Student: The target is a putative acetyltransferase from Eubacteriales, possibly just one domain of it.

Target sequence: MIEEAQTTDFPELKTIGMACFENSIRTPGENYLASVLFRRYFSKRRFRARQHQGTRIFVYRHQDALVGFYELETDGLLSSLYVDPDHQKKGYGGALLRHAEQLAWQLKLPKLRLDSSQKAVIFYEAHGYQKVKKARYVFGVCMIPMEKQLSKA

Starting minibinder: MSDAETIIDALARIYTVQEIDALAAHADASSSDEVYILVYIDIEDGEVEFDWAYAGDDYDFDENAVPGPRIRSYLVSKDLYLRALAEARRLRQ

Tutor: Every structure and binding outcome here is computed, not measured.

Student: The first round makes binder edits Y40K and D51E. Y40 grazes target K44 and R48, while D51 forms salt bridges with target R40 and R46. True or false: predicted binding weakens.

Tutor: True, so the starting design remains the template. K40 lies near target R45 and R46, where like charges probably repel. E51 keeps its salt bridge only to R46.

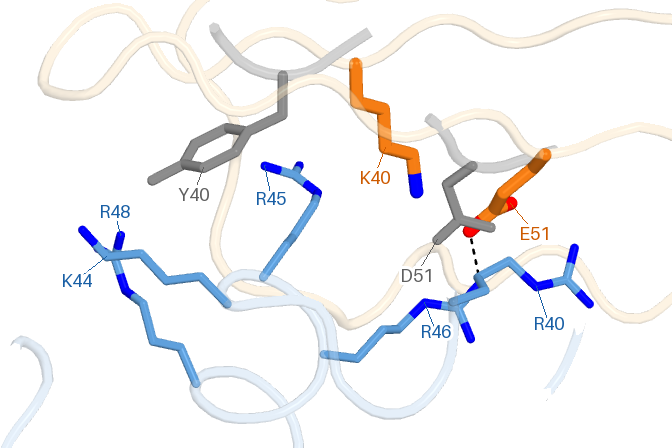
D51E and Y40K with target R40, K44, R45, R46 and R48, showing old side chains in gray, new ones in orange and target residues in blue. Here and below, any dashes link polar atoms that lie close in one sampled model; the text goes by what most predictions agree on, which may be fewer bonds.

Student: Next, D51E comes with I41T, at a strand position with no steady target contact. Do they weaken predicted binding?

Tutor: No, they strengthen it, and this becomes the template. T41 makes no steady contact either, while E51 pairs with target R45 and R46. Glutamate's extra reach may help, though neither edit is tested alone.

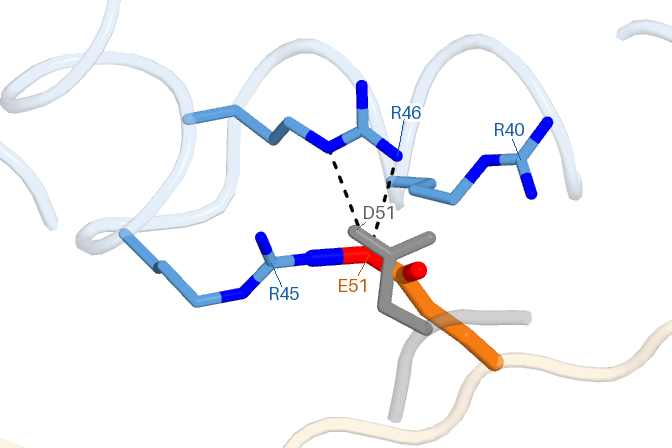
D51E with target R40, R45 and R46.

Student: Judge D42P with V66A. Strand residue D42 forms a salt bridge with target K44, and loop residue V66 rests against target R48. Does modelled binding drop?

Tutor: Yes, it drops. Neither replacement holds a contact, and binder D45 also loses its bridge to K44. Lost charge pairing and packing could both matter, and proline may distort the strand.

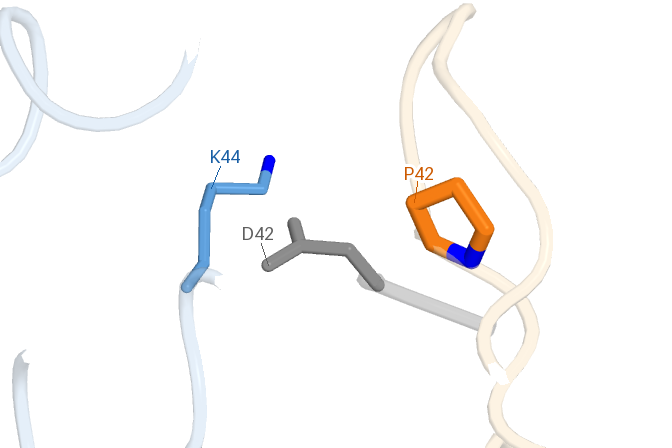
D42P with target K44.

Student: Now D42P joins E19K. On the binder's second helix, E19 hydrogen-bonds to target S35, touches V36 and pairs with R39. Does this variant lose predicted affinity?

Tutor: Yes, a great deal, and no reliable bound arrangement emerges. Lysine would face target R39 with a like charge, probably compounding the loss of D42.

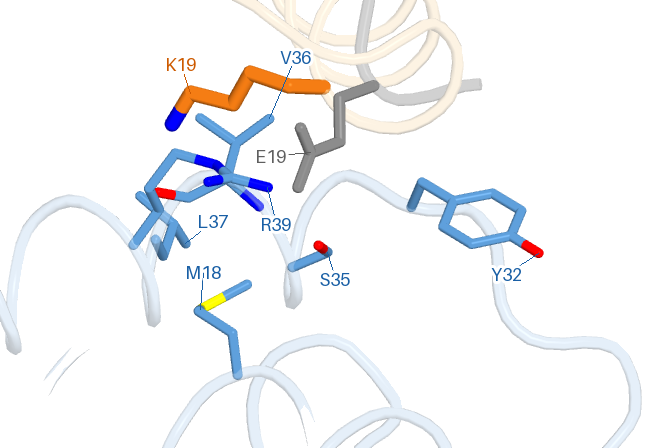
E19K laid onto the earlier design's pose, with target M18, Y32, S35, V36, L37 and R39.

Student: E19G changes that same glutamate, alongside A65E, where a loop alanine brushes target R45. True or false: modelled binding weakens.

Tutor: True, sharply, and the model cannot place the binder with confidence. Glycine brings no positive charge, so simply losing E19's interactions may be enough, though it can also loosen a helix and A65E may contribute.

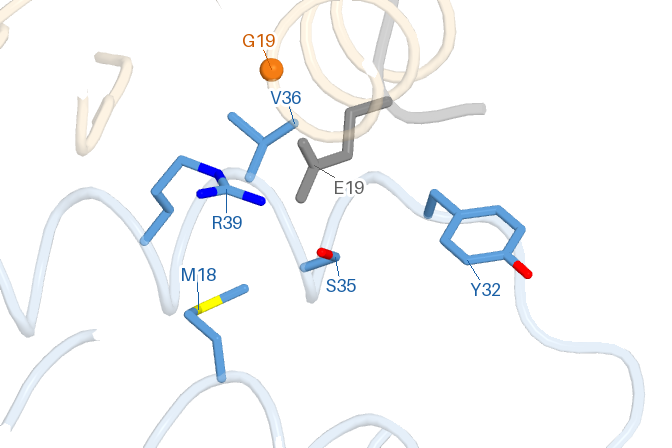
E19G laid onto the earlier design's pose, with target M18, Y32, S35, V36 and R39.

Student: Strand residue W52 lies against target L33 and V36, while loop residue P67 has no steady contact. Do W52I and P67Q weaken predicted binding?

Tutor: Yes, greatly. I52 only skims target R40, and Q67 gains no steady partner. Isoleucine may fill the space by this hydrophobic patch less well than a broad ring.

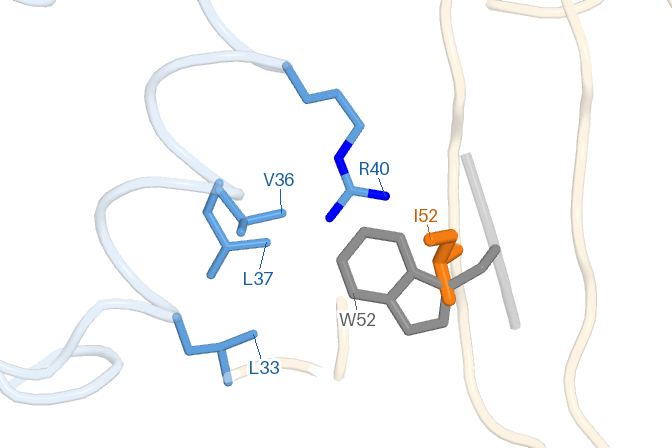
W52I with target L33, V36, L37 and R40.

Student: Judge N64E with P69F. Loop residue N64 grazes target H52, and P69, in the third strand, has no steady contact. Does computed binding drop?

Tutor: No, it climbs, giving a new template. F69 settles against target K44 and R45, while E64 has no lasting contact. The ring plausibly covers the hydrocarbon stems of those charged side chains, although the credit cannot be separated.

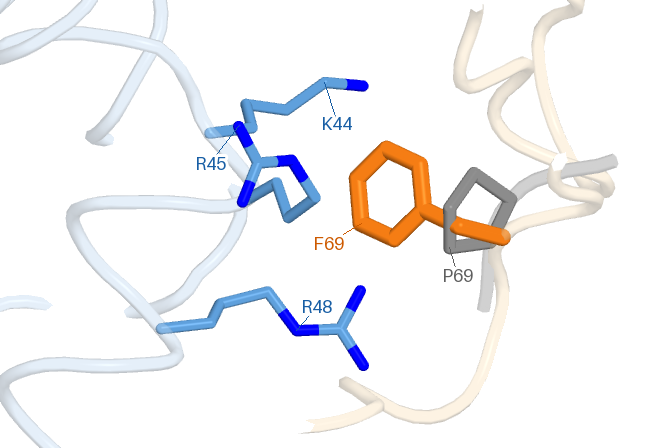
P69F with target K44, R45 and R48.

Student: In this template, V66 touches target R45, and P67's backbone hydrogen-bonds to target R48. Does the V66S, P67E variant lose predicted affinity?

Tutor: No, it gains affinity and becomes the template. S66 only brushes R45, and E67 keeps the backbone bond. Binder Y59 now hydrogen-bonds to R45, while binder D62 and A65 meet target A49 and R48, respectively. The loop may be seating better, with added negative charge suiting this positive surface.

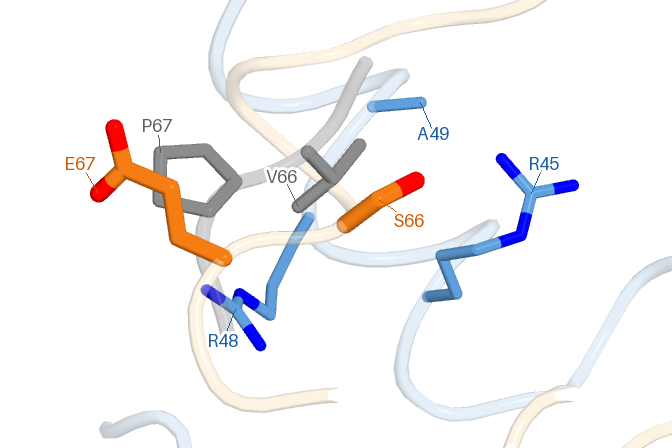
V66S and P67E with target R45, R48 and A49.

Student: Next come E19S and E64L. E19 still engages target S35, V36 and R39, and E64 now rests on target H52. True or false: predicted binding weakens.

Tutor: True, by a wide margin, with no trustworthy placement. Serine can hydrogen-bond but lacks glutamate's reach and charge. That is a likely cause, though E64L may share it.

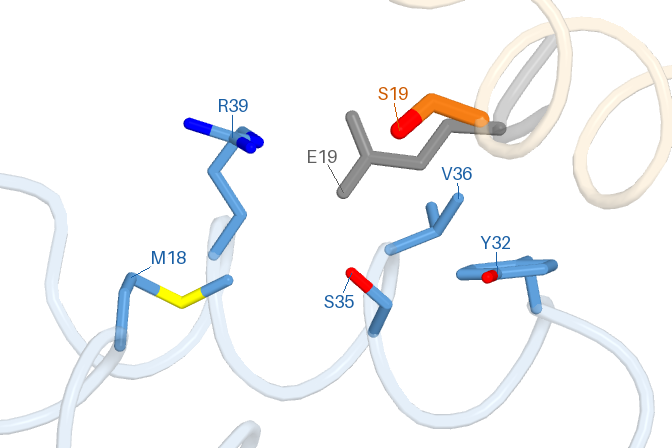
E19S laid onto the earlier design's pose, with target M18, Y32, S35, V36 and R39.

Student: Helix residue L23 touches target V36, and loop residue Y59 hydrogen-bonds to target R45. Do L23F and Y59F weaken modelled binding?

Tutor: Yes, they do. F23 still touches V36, with no new partner for its bulk. F59 lacks the hydroxyl and loses its hold on R45, which may explain the decline.

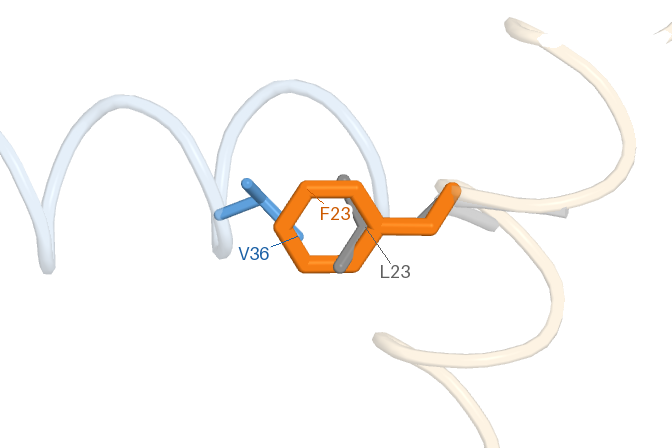
L23F with target V36.

Student: Judge Q18D with E49W. Helix residue Q18 lies against target Y32. Strand residue E49 hydrogen-bonds to target S43 and the backbone of K44 and R45. Does predicted binding drop?

Tutor: Yes, it falls. D18 still touches Y32. W49 lies against target R39 and S43 but loses the hydrogen bonds, suggesting that a carboxylate suits this spot better than bulk.

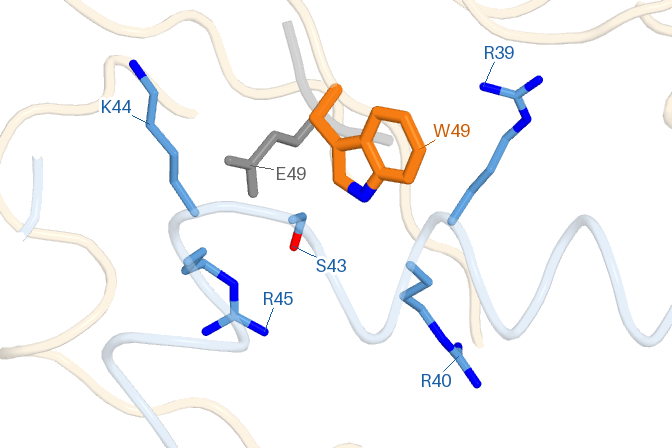
E49W with target R39, R40, S43, K44 and R45.

Student: What about E19F with F69E? E19 pairs with target R39, and F69 covers target K44 and R45. Is predicted affinity lost?

Tutor: Yes, much of it, and the model finds no convincing complex. Phenylalanine cannot reproduce E19's polar bonds, and glutamate removes the ring at 69. Either could be responsible.

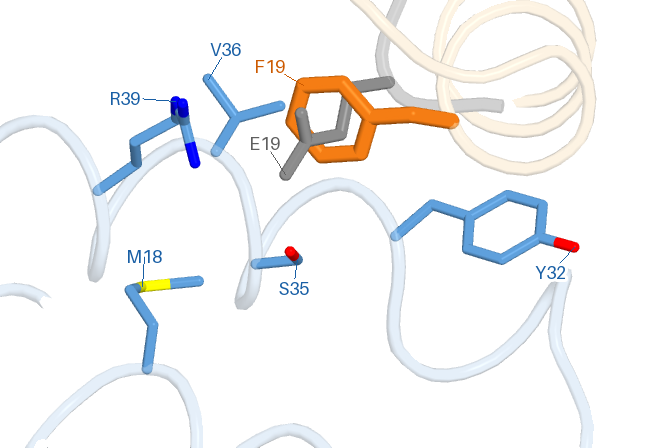
E19F laid onto the earlier design's pose, with target M18, Y32, S35, V36 and R39.

Student: Helix residue H26 contacts target L33, and S66 brushes target R45. True or false: H26I with S66Q makes a weaker predicted binder.

Tutor: True. I26 keeps the L33 contact and Q66 leans on R45, but binder A22 loses L33 and Y59 loses its bond to R45. With new bonds to target H52 also appearing, the contacts give no clear explanation.

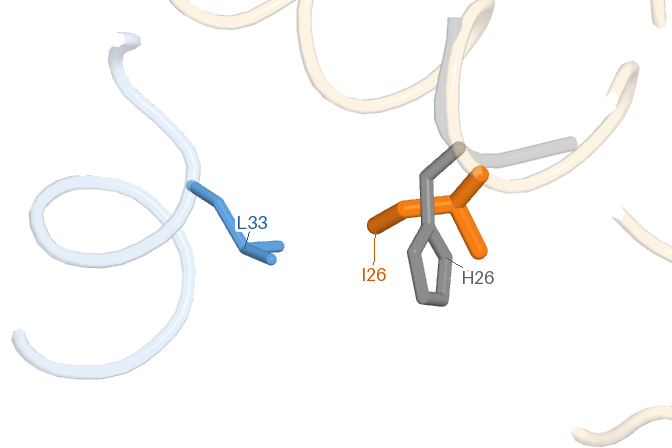
H26I with target L33.

Student: E51D and F69P restore starting residues. E51 currently pairs with target R40, R45 and R46, and F69 lies on target K44 and R45. Do they weaken computed binding?

Tutor: Yes, greatly. D51 keeps R40 and R46 but misses R45, P69 has no steady contact, and Y59's bond to R45 disappears too. This suggests that engaging R45 matters, without showing which edit costs more.

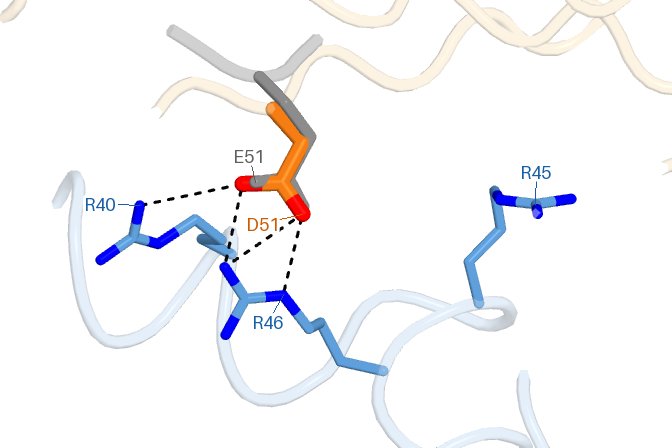
E51D with target R40, R45 and R46.

Student: Judge D42N with F50L. D42 pairs with target K44, and strand residue F50 skims target R40. Does modelled binding drop?

Tutor: Yes, it drops. L50 still skims R40, but N42 loses the salt bridge. Asparagine is close to aspartate in shape, so charge probably matters here, although binder W52 also slips off target V36.

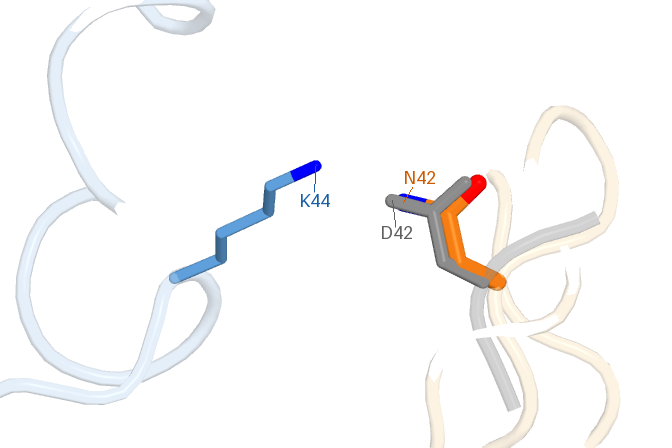
D42N with target K44.

Student: W52 now contacts target V36, L37 and R40, and E67's backbone bonds to target R48. Does the W52F, E67Q variant lose predicted affinity?

Tutor: No, affinity is roughly preserved, and the template stays. Q67 keeps the backbone bond, and binder S66 gains a hydrogen bond to target R45. F52 only grazes R40, much as I52 does, so its contacts don't explain the tolerance. Both variants carry Q67, hinting that an aromatic ring helps, but their templates differ.

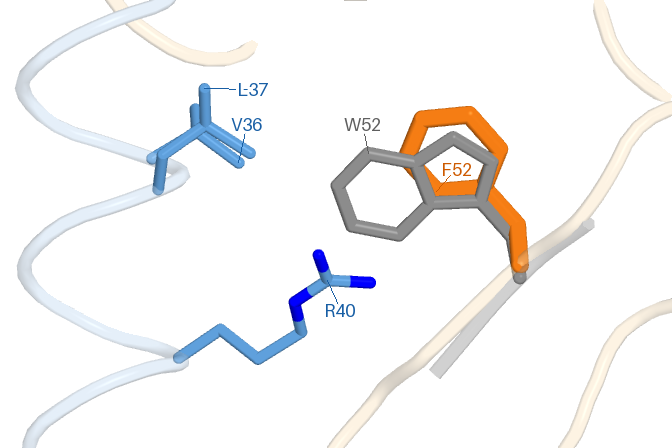
W52F with target V36, L37 and R40.

Student: Loop residue D45 forms a salt bridge with target K44, and E64 touches target H52. True or false: D45E with E64Y weakens predicted binding.

Tutor: True, severely, leaving no dependable bound model. D45E keeps its charge, so the extra length or the bulky tyrosine may be at fault. The contacts cannot settle which.

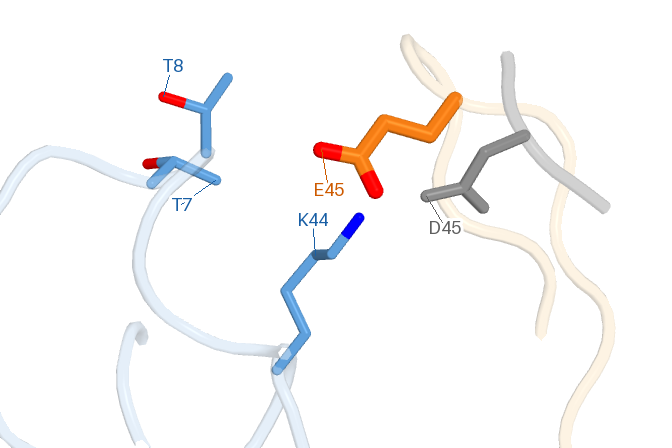
D45E laid onto the earlier design's pose, with target T7, T8 and K44.

Student: F50 lightly touches target R40, and E51 pairs with target R40, R45 and R46. Do F50M and E51K weaken predicted binding?

Tutor: Yes, they do. Both replacements merely graze R40. The salt bridges vanish, as do binder E49's bonds to the target backbone. A lysine facing these arginines is the likely problem.

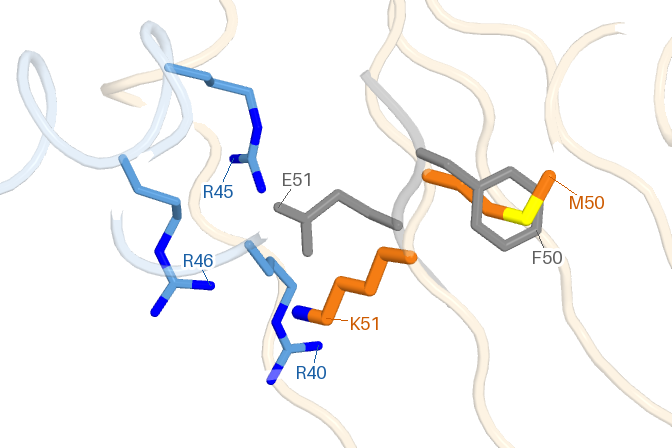
E51K and F50M with target R40, R45 and R46.

Student: Which design comes out best overall?

Tutor: The template from round eight, carrying I41T, D51E, N64E, V66S, P67E and P69F. Its predicted binding is far better than the starting design's, and its interface is modelled with confidence.

Final sequence: MSDAETIIDALARIYTVQEIDALAAHADASSSDEVYILVYTDIEDGEVEFEWAYAGDDYDFDEEASEGFRIRSYLVSKDLYLRALAEARRLRQ

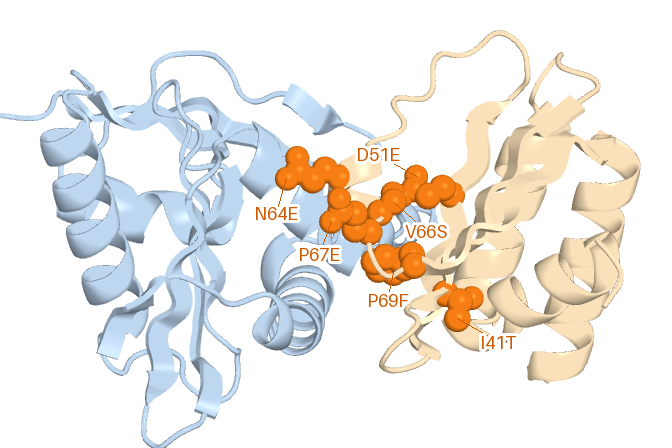
The whole final complex, with the target pale blue, the binder pale orange and side chains that differ from the start as orange spheres.

Student: What does this target want from a binder?

Tutor: The predictions favor acidic side chains facing its positive surface, though every edit comes paired, so individual roles are inferences. On the binder, they favor glutamate at 19 for target S35 and R39, at 49 for S43 and the adjoining backbone, and at 51 for R40, R45 and R46. Aspartates at 42 and 45 suit target K44.

They also favor packing around those charges. Binder Y15, Q18, A22, L23 and H26 cover the patch formed by target Y32, L33 and V36, with tryptophan or phenylalanine at 52 alongside. Binder F69 lies over target K44 and R45, Y59 offers R45 a hydroxyl, and the loop from 62 to 67 meets target R48, A49 and H52.

The predictions argue against replacing binder E19, putting lysine at 40 or 51, removing the charge at 42, or trading E49's hydrogen bonds for bulk. Less certainly, they disfavor isoleucine at 52 and large hydrophobic residues at 64.